The binder covers a surface made up of the target's N-terminal helix, the strand and loop that follow it, and the edge of its C-terminal tail. The target is a DUF3168 domain-containing protein from Burkholderiaceae, possibly one domain of it. The binder is a nanobody, numbered sequentially along its chain. All structures and binding outcomes here are computer predictions, not measurements.

Target: MLEIALCAALDALADGRVFPDTAPEGVQRPFITFQAVGGQSNVVMAGPGEARNARVQINVWANTRLGAGALMERVRATVCDRTKAGSLNGTPIGEPDWLHEDDTDWYGSRMDFSLWYSLQPNA

Starting nanobody: QVQLVESGGGLVQAGGSLRLSCAASERTFSIFFMGWFRQAPGKEREFVAAIMWSDGSTDYADSVKGRFTISRDNNKNTISLQMNSLKPEDTAVYYCAAMVRDPKGGRYVYNKHWGQGTQVTVSS

In silico complex, binder last:
């Protein structure tokens, strides 16, 4: 469910180019990737669907450094705003890092988030 | 090459029902999840519902919970969306989406595919 919730929340920011782990070869910029990198597994029993926590690394890639930075700020505003994040509840961890791919000359920004989400088993 | 084919759209009066279907044409890869998005005129595309292929877990937008049901066909790469108690605000083009994994290599490479869309119109 975490992967679905992230793809749903971030879809409009990169015209649907939101992927777990690794983007496909030849993907158009800008695009967004994410990877769960750990987290506190705190279960909150509030009825159907248990709440869980994950630490998620979100990466954005763009043609310019300014473009990558601007996209990451929109990502933060989206996942950390309860009215925009859908079923997610996010808080940022630290400050964004910038990235540069030497071989492709792509500009990226990386930031970790603490995301709360619900498990909704098959009905 | 994955192609998604939607069907089942149409015109229905408020309070009515429709069932959408989406079939994936390729079978040489693993589906991670499939789902539905919709886009009304002048609005951004929004999530509707999705189902995880590994365990059948579902997720729904708040606006459709209790009215829409997503399901999958265990024998094929096919999902359906049963839409009940339709409202005029459900009027949109409905797009099928699939996130698939490439079975080759030591790492997962994910690809997202979109259907061409099917129109749903709910009249008052």
């Amino acid at each position: 469910m975490l992967e679905i919730a992230l793809c749903a929340a971030l879809d409009a920011l990169a015209d649907g180019r939101v992927f777990p782990d690794t983007a496909p070869e030849g993907v158009q910029r800008p695009f967004i990737t994410f990877q769960a990198v750990g987290g506190q597994s705190n279960v909150v029993m509030a009825g159907p669907g248990e709440a869980r926590n994950a630490r998620v690394q979100i990466n954005v890639w763009a043609n310019t450094r300014l473009g990558a930075g601007a996209l990451m700020e929109r990502v933060r505003a989206t996942v950390c705003d309860r009215t925009k994040a859908g079923s997610l509840n996010g808080t940022p961890i630290g400050e964004p890092d910038w990235l540069h791919e030497d071989d492709t000359d792509w500009y990226g920004s990386r930031m970790d988030f603490s995301l709360w989400y619900s498990l909704q088993p098959n009905a | 090459q994955v192609q998604l084919v939607e069907s089942g759209g149409g015109l229905v009066q408020a309070g009515g029902s429709l069932r959408l279907s989406c079939a994936a044409s390729e079978r040489t890869f693993s589906i991670f999840f499939m789902g539905w998005f919709r886009q009304a005129p002048g609005k951004e595309r929004e999530f509707v519902a999705a189902i995880m292929w590994s365990d059948g877990s579902t997720d729904y937008a708040d606006s459709v919970k209790g009215r829409f049901t997503i399901s999958r066909d265990n024998n094929k790469n096919t999902i359906s969306l049963q839409m009940n108690s339709l409202k005029p605000e459900d009027t949109a083009v409905y797009y099928c989406a699939a996130m698939v994994r490439d079975p080759k290599g030591g790492r997962y490479v994910y690809n997202k595919h979109w259907g061409q869309g099917t129109q749903v119109t709910v009249s008052s």

Each step edits the incumbent, the best design so far, and is compared with it.

Step 1 makes D55T in CDR2 and Y110L in CDR3. D55 grazes the target's N122, and Y110 lies against the target's P20 and D21. Predicted direction of binding: downward. The variant has no reliable pose. Losing a ring from beside the proline is a possible cause, but the edits are not separated.

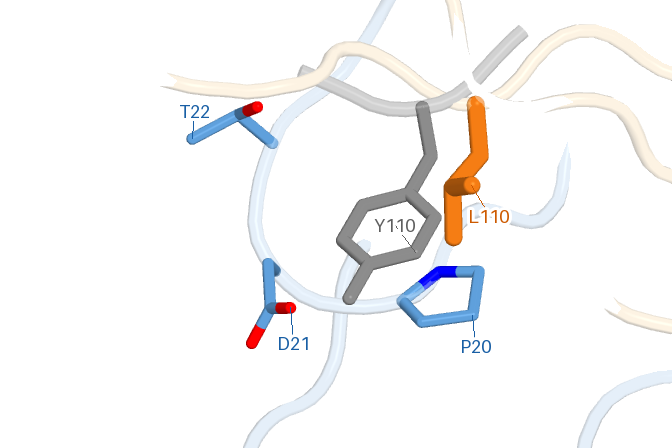
Y110L beside target P20, D21 and T22, with the old side chain gray, the new one orange and target residues blue. Dashes in these pictures mark polar contacts in a single prediction; some don't hold up in repeat predictions, and the text doesn't count them.

Step 2 combines I51F and D55R in CDR2, where I51 just reaches the target's I4 and D55 its N122. Engineered into the incumbent, the pair is predicted to loosen binding. No dependable pose emerges. Both replacements are bulkier and one reverses a charge, so either could disturb the loop.

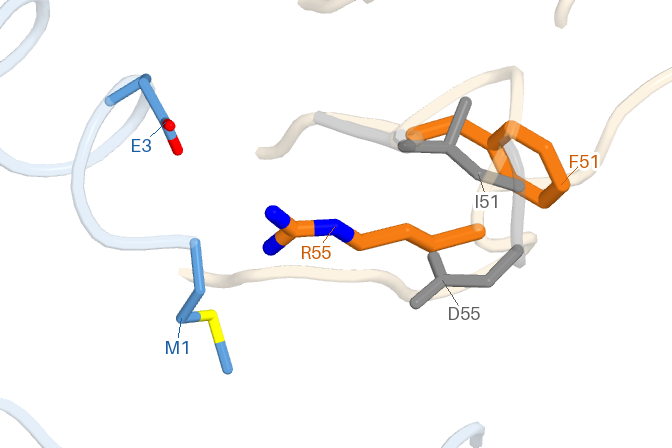
D55R and I51F, with target M1 and E3.

Step 3 is T58A, at a CDR2 residue that brushes the target's Q120. With the alanine introduced, predicted affinity rises, and T58A is carried forward. A58 brushes the target's P121 instead, while the binder's K104 gains a salt bridge to the target's E25. That bridge forms in another loop, so any benefit may come from a small shift in how the binder sits.

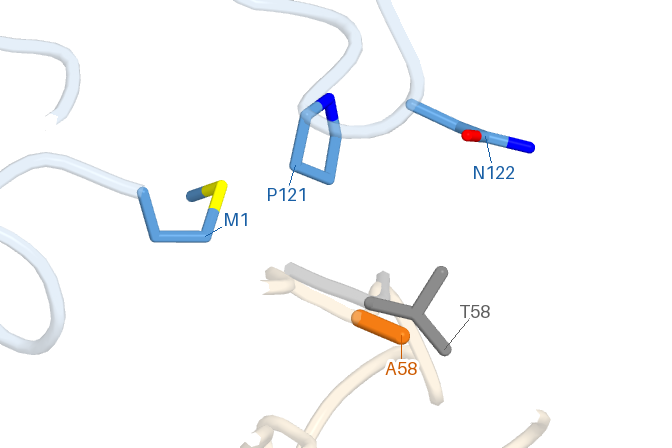
T58A near target M1, P121 and N122.

Step 4 pairs S57L in CDR2 with N111D in CDR3. S57 rests on the target's M1, and N111 on its P24. Computed verdict: an improved binder, which becomes the incumbent. L57 reaches both M1 and P121 of the target, D111 stays on P24, and the K104 salt bridge disappears. Leucine plausibly suits a spot between methionine and proline, though neither edit can be credited alone.

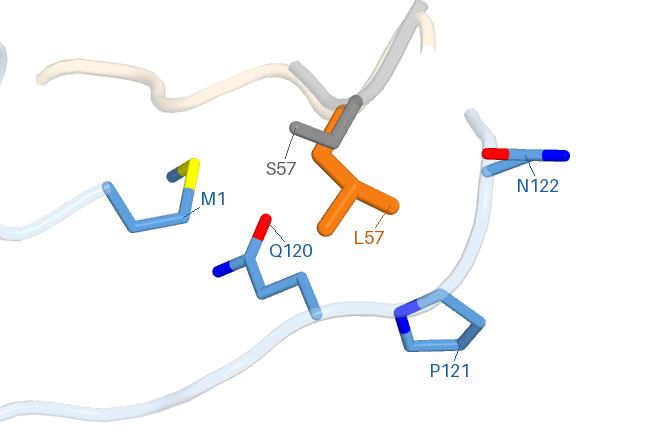
S57L among target M1, Q120, P121 and N122.

Step 5 makes F33L in CDR1 and D59A in CDR2. F33 sits on I4 and C7 of the target helix, while D59 touches the target's M1 and hydrogen-bonds to its S87. Incorporating both is expected to reduce affinity sharply. The variant cannot be placed with confidence. It gives up a broad nonpolar ring and a hydrogen-bonding carboxylate together, and either could matter.

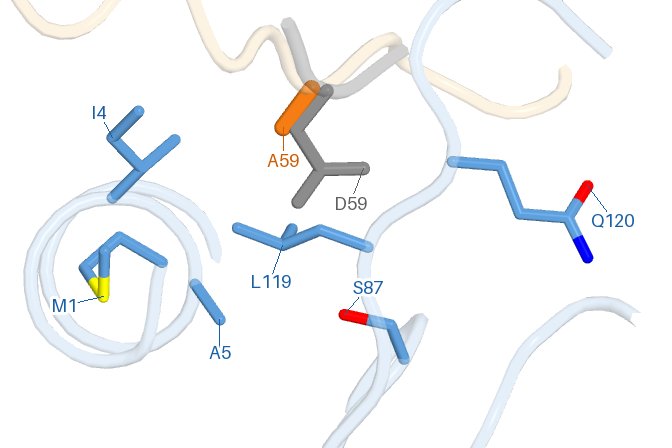
D59A with target M1, I4, A5, S87, L119 and Q120.

Step 6 is Y110T alone, replacing the tyrosine that covers the target's P20 and D21. Predicted direction of binding: steeply downward. There is no trustworthy pose. Aromatic rings stack well on proline, and a short, branched threonine probably cannot supply that surface.

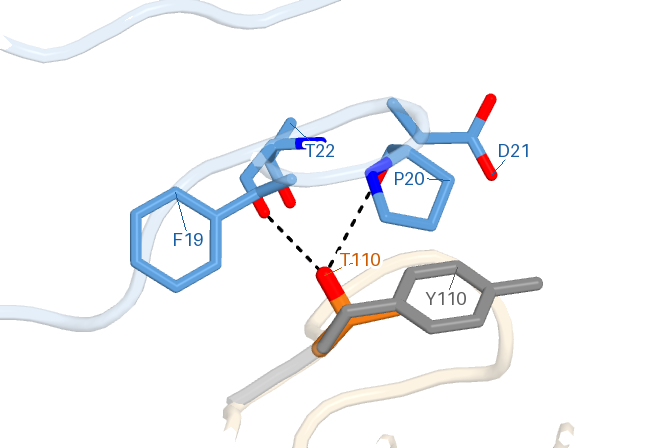
Y110T with target F19, P20, D21 and T22.

Step 7 combines F33Y and G56D. F33 contacts the target's I4 and C7, and G56 in CDR2 skims its N122. In the incumbent, these edits loosen modelled binding. Y33 keeps both helix contacts, D56 finds no stable partner, and the binder's K112 loses a hydrogen bond to the backbone of the target's G16. A hydroxyl on a nonpolar patch could be costly, as could the loss of glycine's backbone freedom.

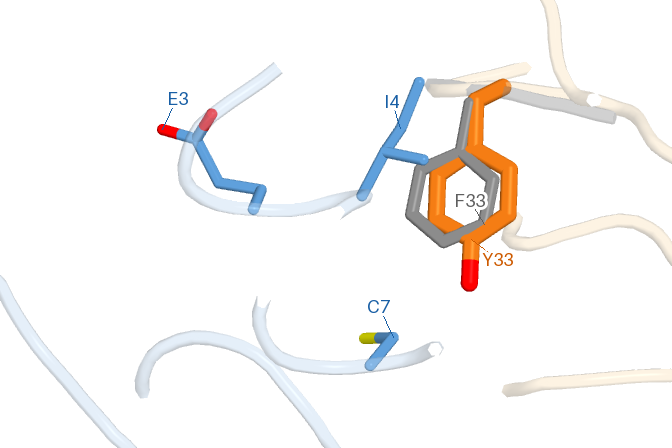
F33Y against target E3, I4 and C7.

Step 8 is M99V, at a CDR3 residue lying on the target's F19 and P20. With valine introduced, predicted affinity falls a long way. No convincing pose remains. Valine is also nonpolar, so methionine's reach and flexibility are probably what this site needs.

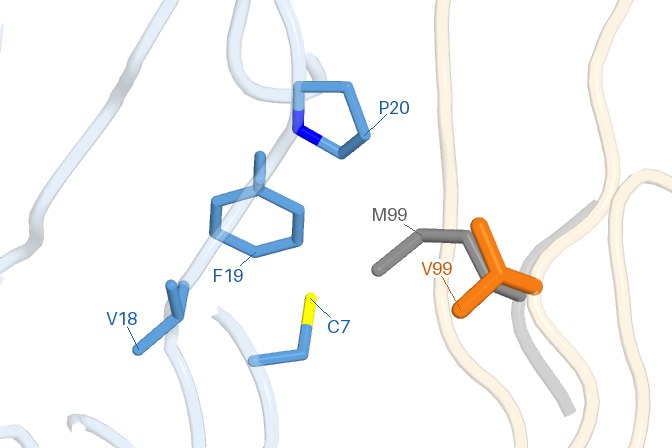
M99V with target C7, V18, F19 and P20.

Step 9 tries Y110M, again at the tyrosine over the target's P20 and D21. Computed verdict: an impaired binder. M110 holds P20 but lets go of D21. The loss is milder than with threonine, suggesting that a long nonpolar chain partly substitutes for the ring.

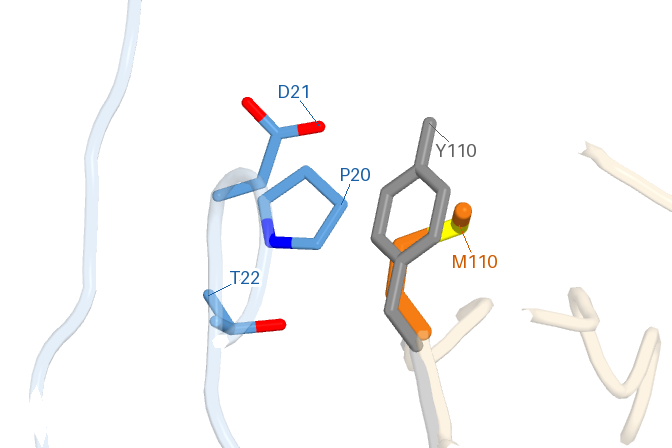
Y110M beside target P20, D21 and T22.

Step 10 joins F33L to L57M. F33 covers the target's I4 and C7, and L57 spans its M1 and P121. Incorporating the pair is expected to cut affinity severely. The pose becomes uncertain. F33L is shared with step 5, which casts suspicion on losing the ring without clearing L57M.

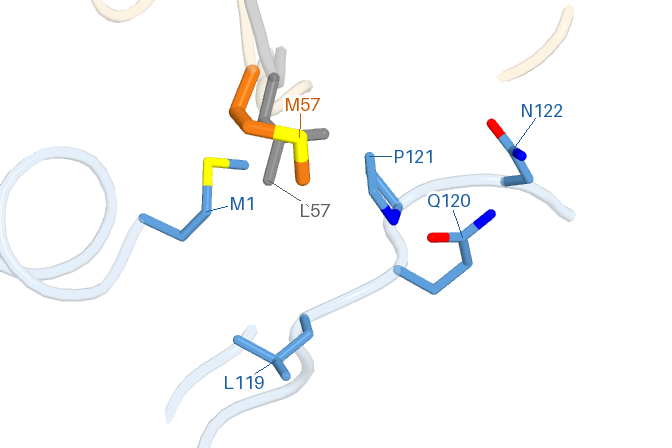
L57M among target M1, L119, Q120, P121 and N122.

Step 11 makes L57W and Y110N. L57 contacts the target's M1 and P121, and Y110 its P20 and D21. Predicted direction of binding: strongly downward. No reliable placement is found. Tryptophan may crowd the target's chain ends while asparagine offers the proline less surface, but their shares are unknown.

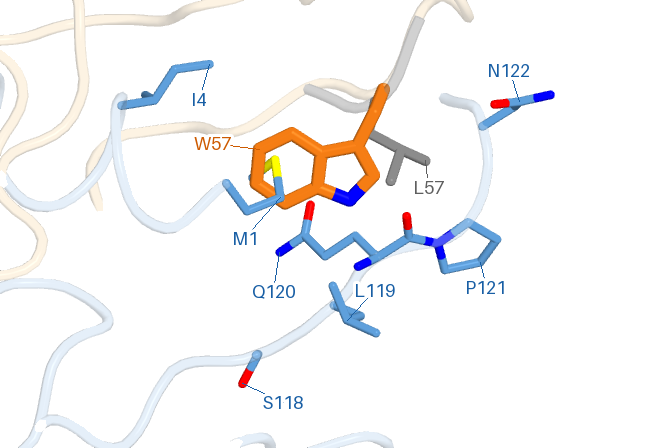
The L57W variant laid onto the earlier design's pose, with target M1, I4, S118, L119, Q120, P121 and N122.

Step 12 is P103I, at a CDR3 position with no lasting hold on the target. Engineered into the incumbent, it tightens predicted binding and is kept. I103 makes no consistent contact either, and the binder's K112 loses its salt bridge to the target's D11. The contacts do not explain the gain, although removing a proline could let the loop settle differently.

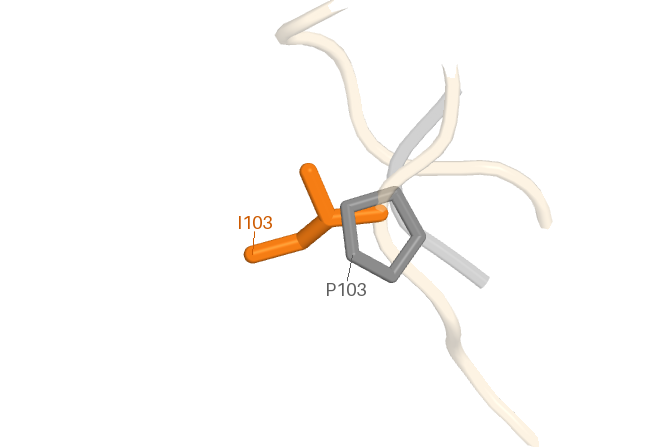
P103I, with no target residue close enough to be drawn.

Step 13 edits two CDR3 neighbours, Y110F and D111M. Y110 touches the target's P20 and D21, and D111 its P24. With both introduced, modelled affinity falls. F110 retains only P20, and M111 remains on P24. The tyrosine hydroxyl may be useful, or position 111 may prefer a small polar residue.

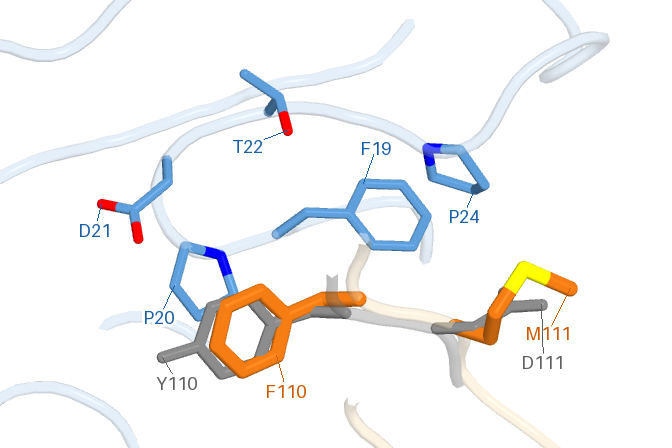
Y110F and D111M with target F19, P20, D21, T22 and P24.

Step 14 pairs F33L with D59E. F33 lies on the target's I4 and C7, and D59 now rests against its M1 and I4. Computed verdict: a badly impaired binder. The pose is again unresolved. Three variants with F33L have now fallen far with different partners, so the missing ring is the simplest explanation, though the edit is never tested alone.

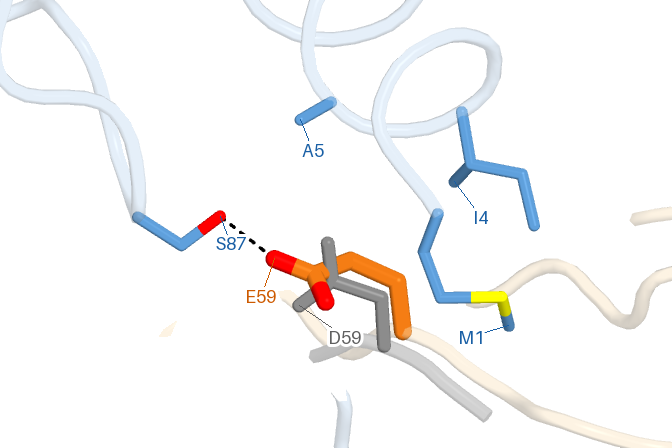
D59E with target M1, I4, A5 and S87.

Step 15 makes F32L in CDR1 and K104S in CDR3. F32 contacts the target's E3 and P20, while K104 only grazes its E25. Incorporating them is expected to boost affinity, and both enter the incumbent. L32 keeps just E3, whereas S104 settles on the target's P24 and hydrogen-bonds to the E25 backbone. The binder's K112 regains its bridge to the target's D11, while M99 leaves the target's F19 and Y110 its D21. A short polar residue may let CDR3 approach the target loop more closely, but F32L could contribute too.

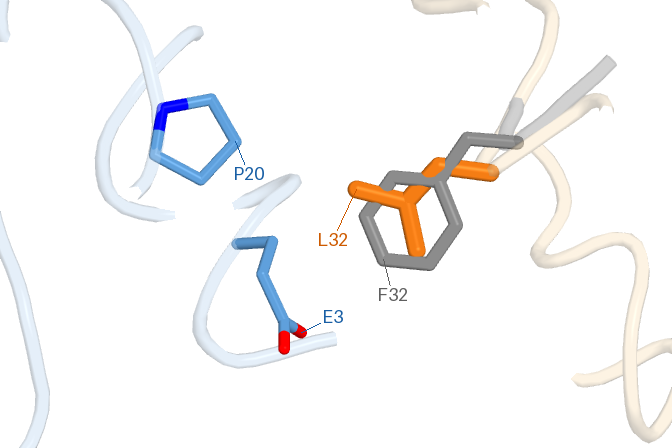
F32L beside target E3 and P20.

Step 16 is Y110N alone, where the tyrosine now touches only the target's P20. Predicted direction of binding: downward. N110 stays on P20, hydrogen-bonds to its backbone, and pairs backbone to backbone with the target's T22. The binder's M99 and V109 pick up the target's F19 and A23 respectively, while L32 loses the target's E3 and F37 its A8. New hydrogen bonds apparently do not repay the loss of the ring and of contact with the helix.

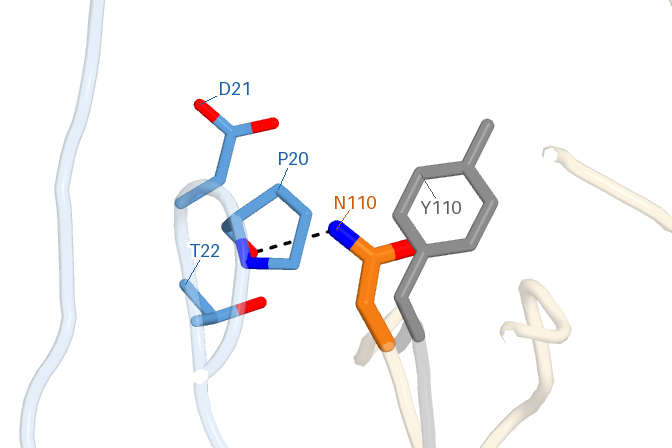
Y110N with target P20, D21 and T22.

Step 17 is I51V, shortening a side chain that lightly meets the target's I4. Engineered into the incumbent, it leaves predicted binding about the same and is not adopted. V51 meets I4 just as lightly, while the binder's F37 loses the target's A8 and G56 loses a backbone hydrogen bond to its N122. So marginal a contact seems to tolerate a small trim.

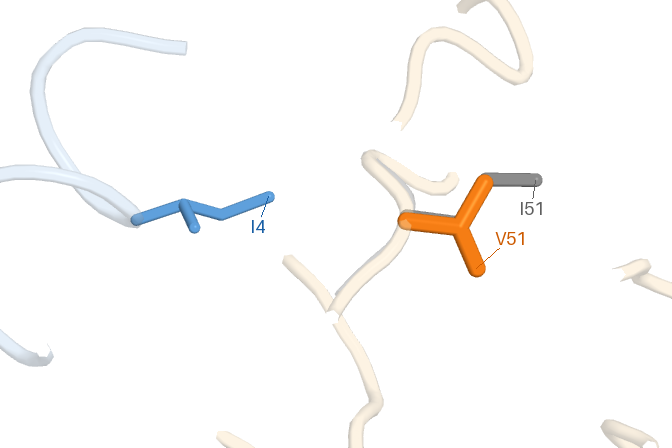
I51V near target I4.

The best design overall is the one from step 15, carrying F32L, S57L, T58A, P103I, K104S and N111D. It is predicted to bind far better than the starting nanobody, with moderate confidence in its interface.

Final nanobody: QVQLVESGGGLVQAGGSLRLSCAASERTFSILFMGWFRQAPGKEREFVAAIMWSDGLADYADSVKGRFTISRDNNKNTISLQMNSLKPEDTAVYYCAAMVRDISGGRYVYDKHWGQGTQVTVSS

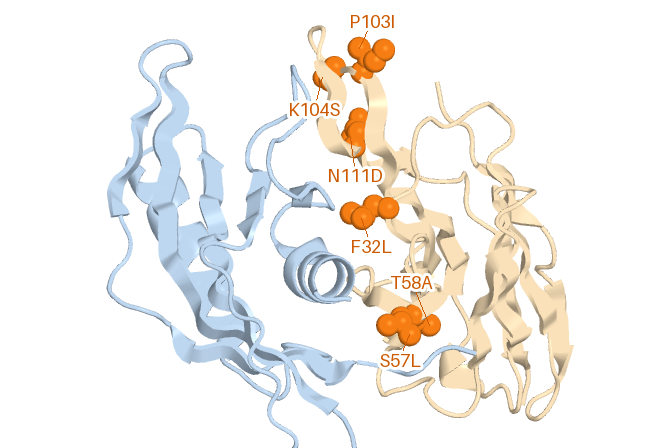
The whole final complex, with the target pale blue, the binder pale orange and side chains that differ from the start as orange spheres.

On the target helix, the predictions favor nonpolar cover for I4, C7 and A8, supplied by the binder's F33, F37, F47, A50 and M52, with phenylalanine the best-supported choice at 33. The target's D11 is met by the positive charges of R45 and K112. Of these binder positions, only 33 is edited, so the others' roles rest on modelled contacts.

Around the target's P20, the predictions favor a long, flexible methionine at binder position 99 and tyrosine at 110. Near the target's P24 and E25, they favor the binder's V109 with small polar residues at 104 and 111, and isoleucine over proline at 103, off the interface. By the target's M1, P121 and S87, the favored CDR2 has G56, L57, A58 and D59. Except at 58, 99, 103 and 110, these preferences come from paired edits or from contacts alone.

The changes to avoid are shortening M99, replacing Y110 even for extra hydrogen bonds and, probably, removing the ring at 33. Added bulk or charge in CDR2 also calls for caution, though that evidence comes only from combined edits.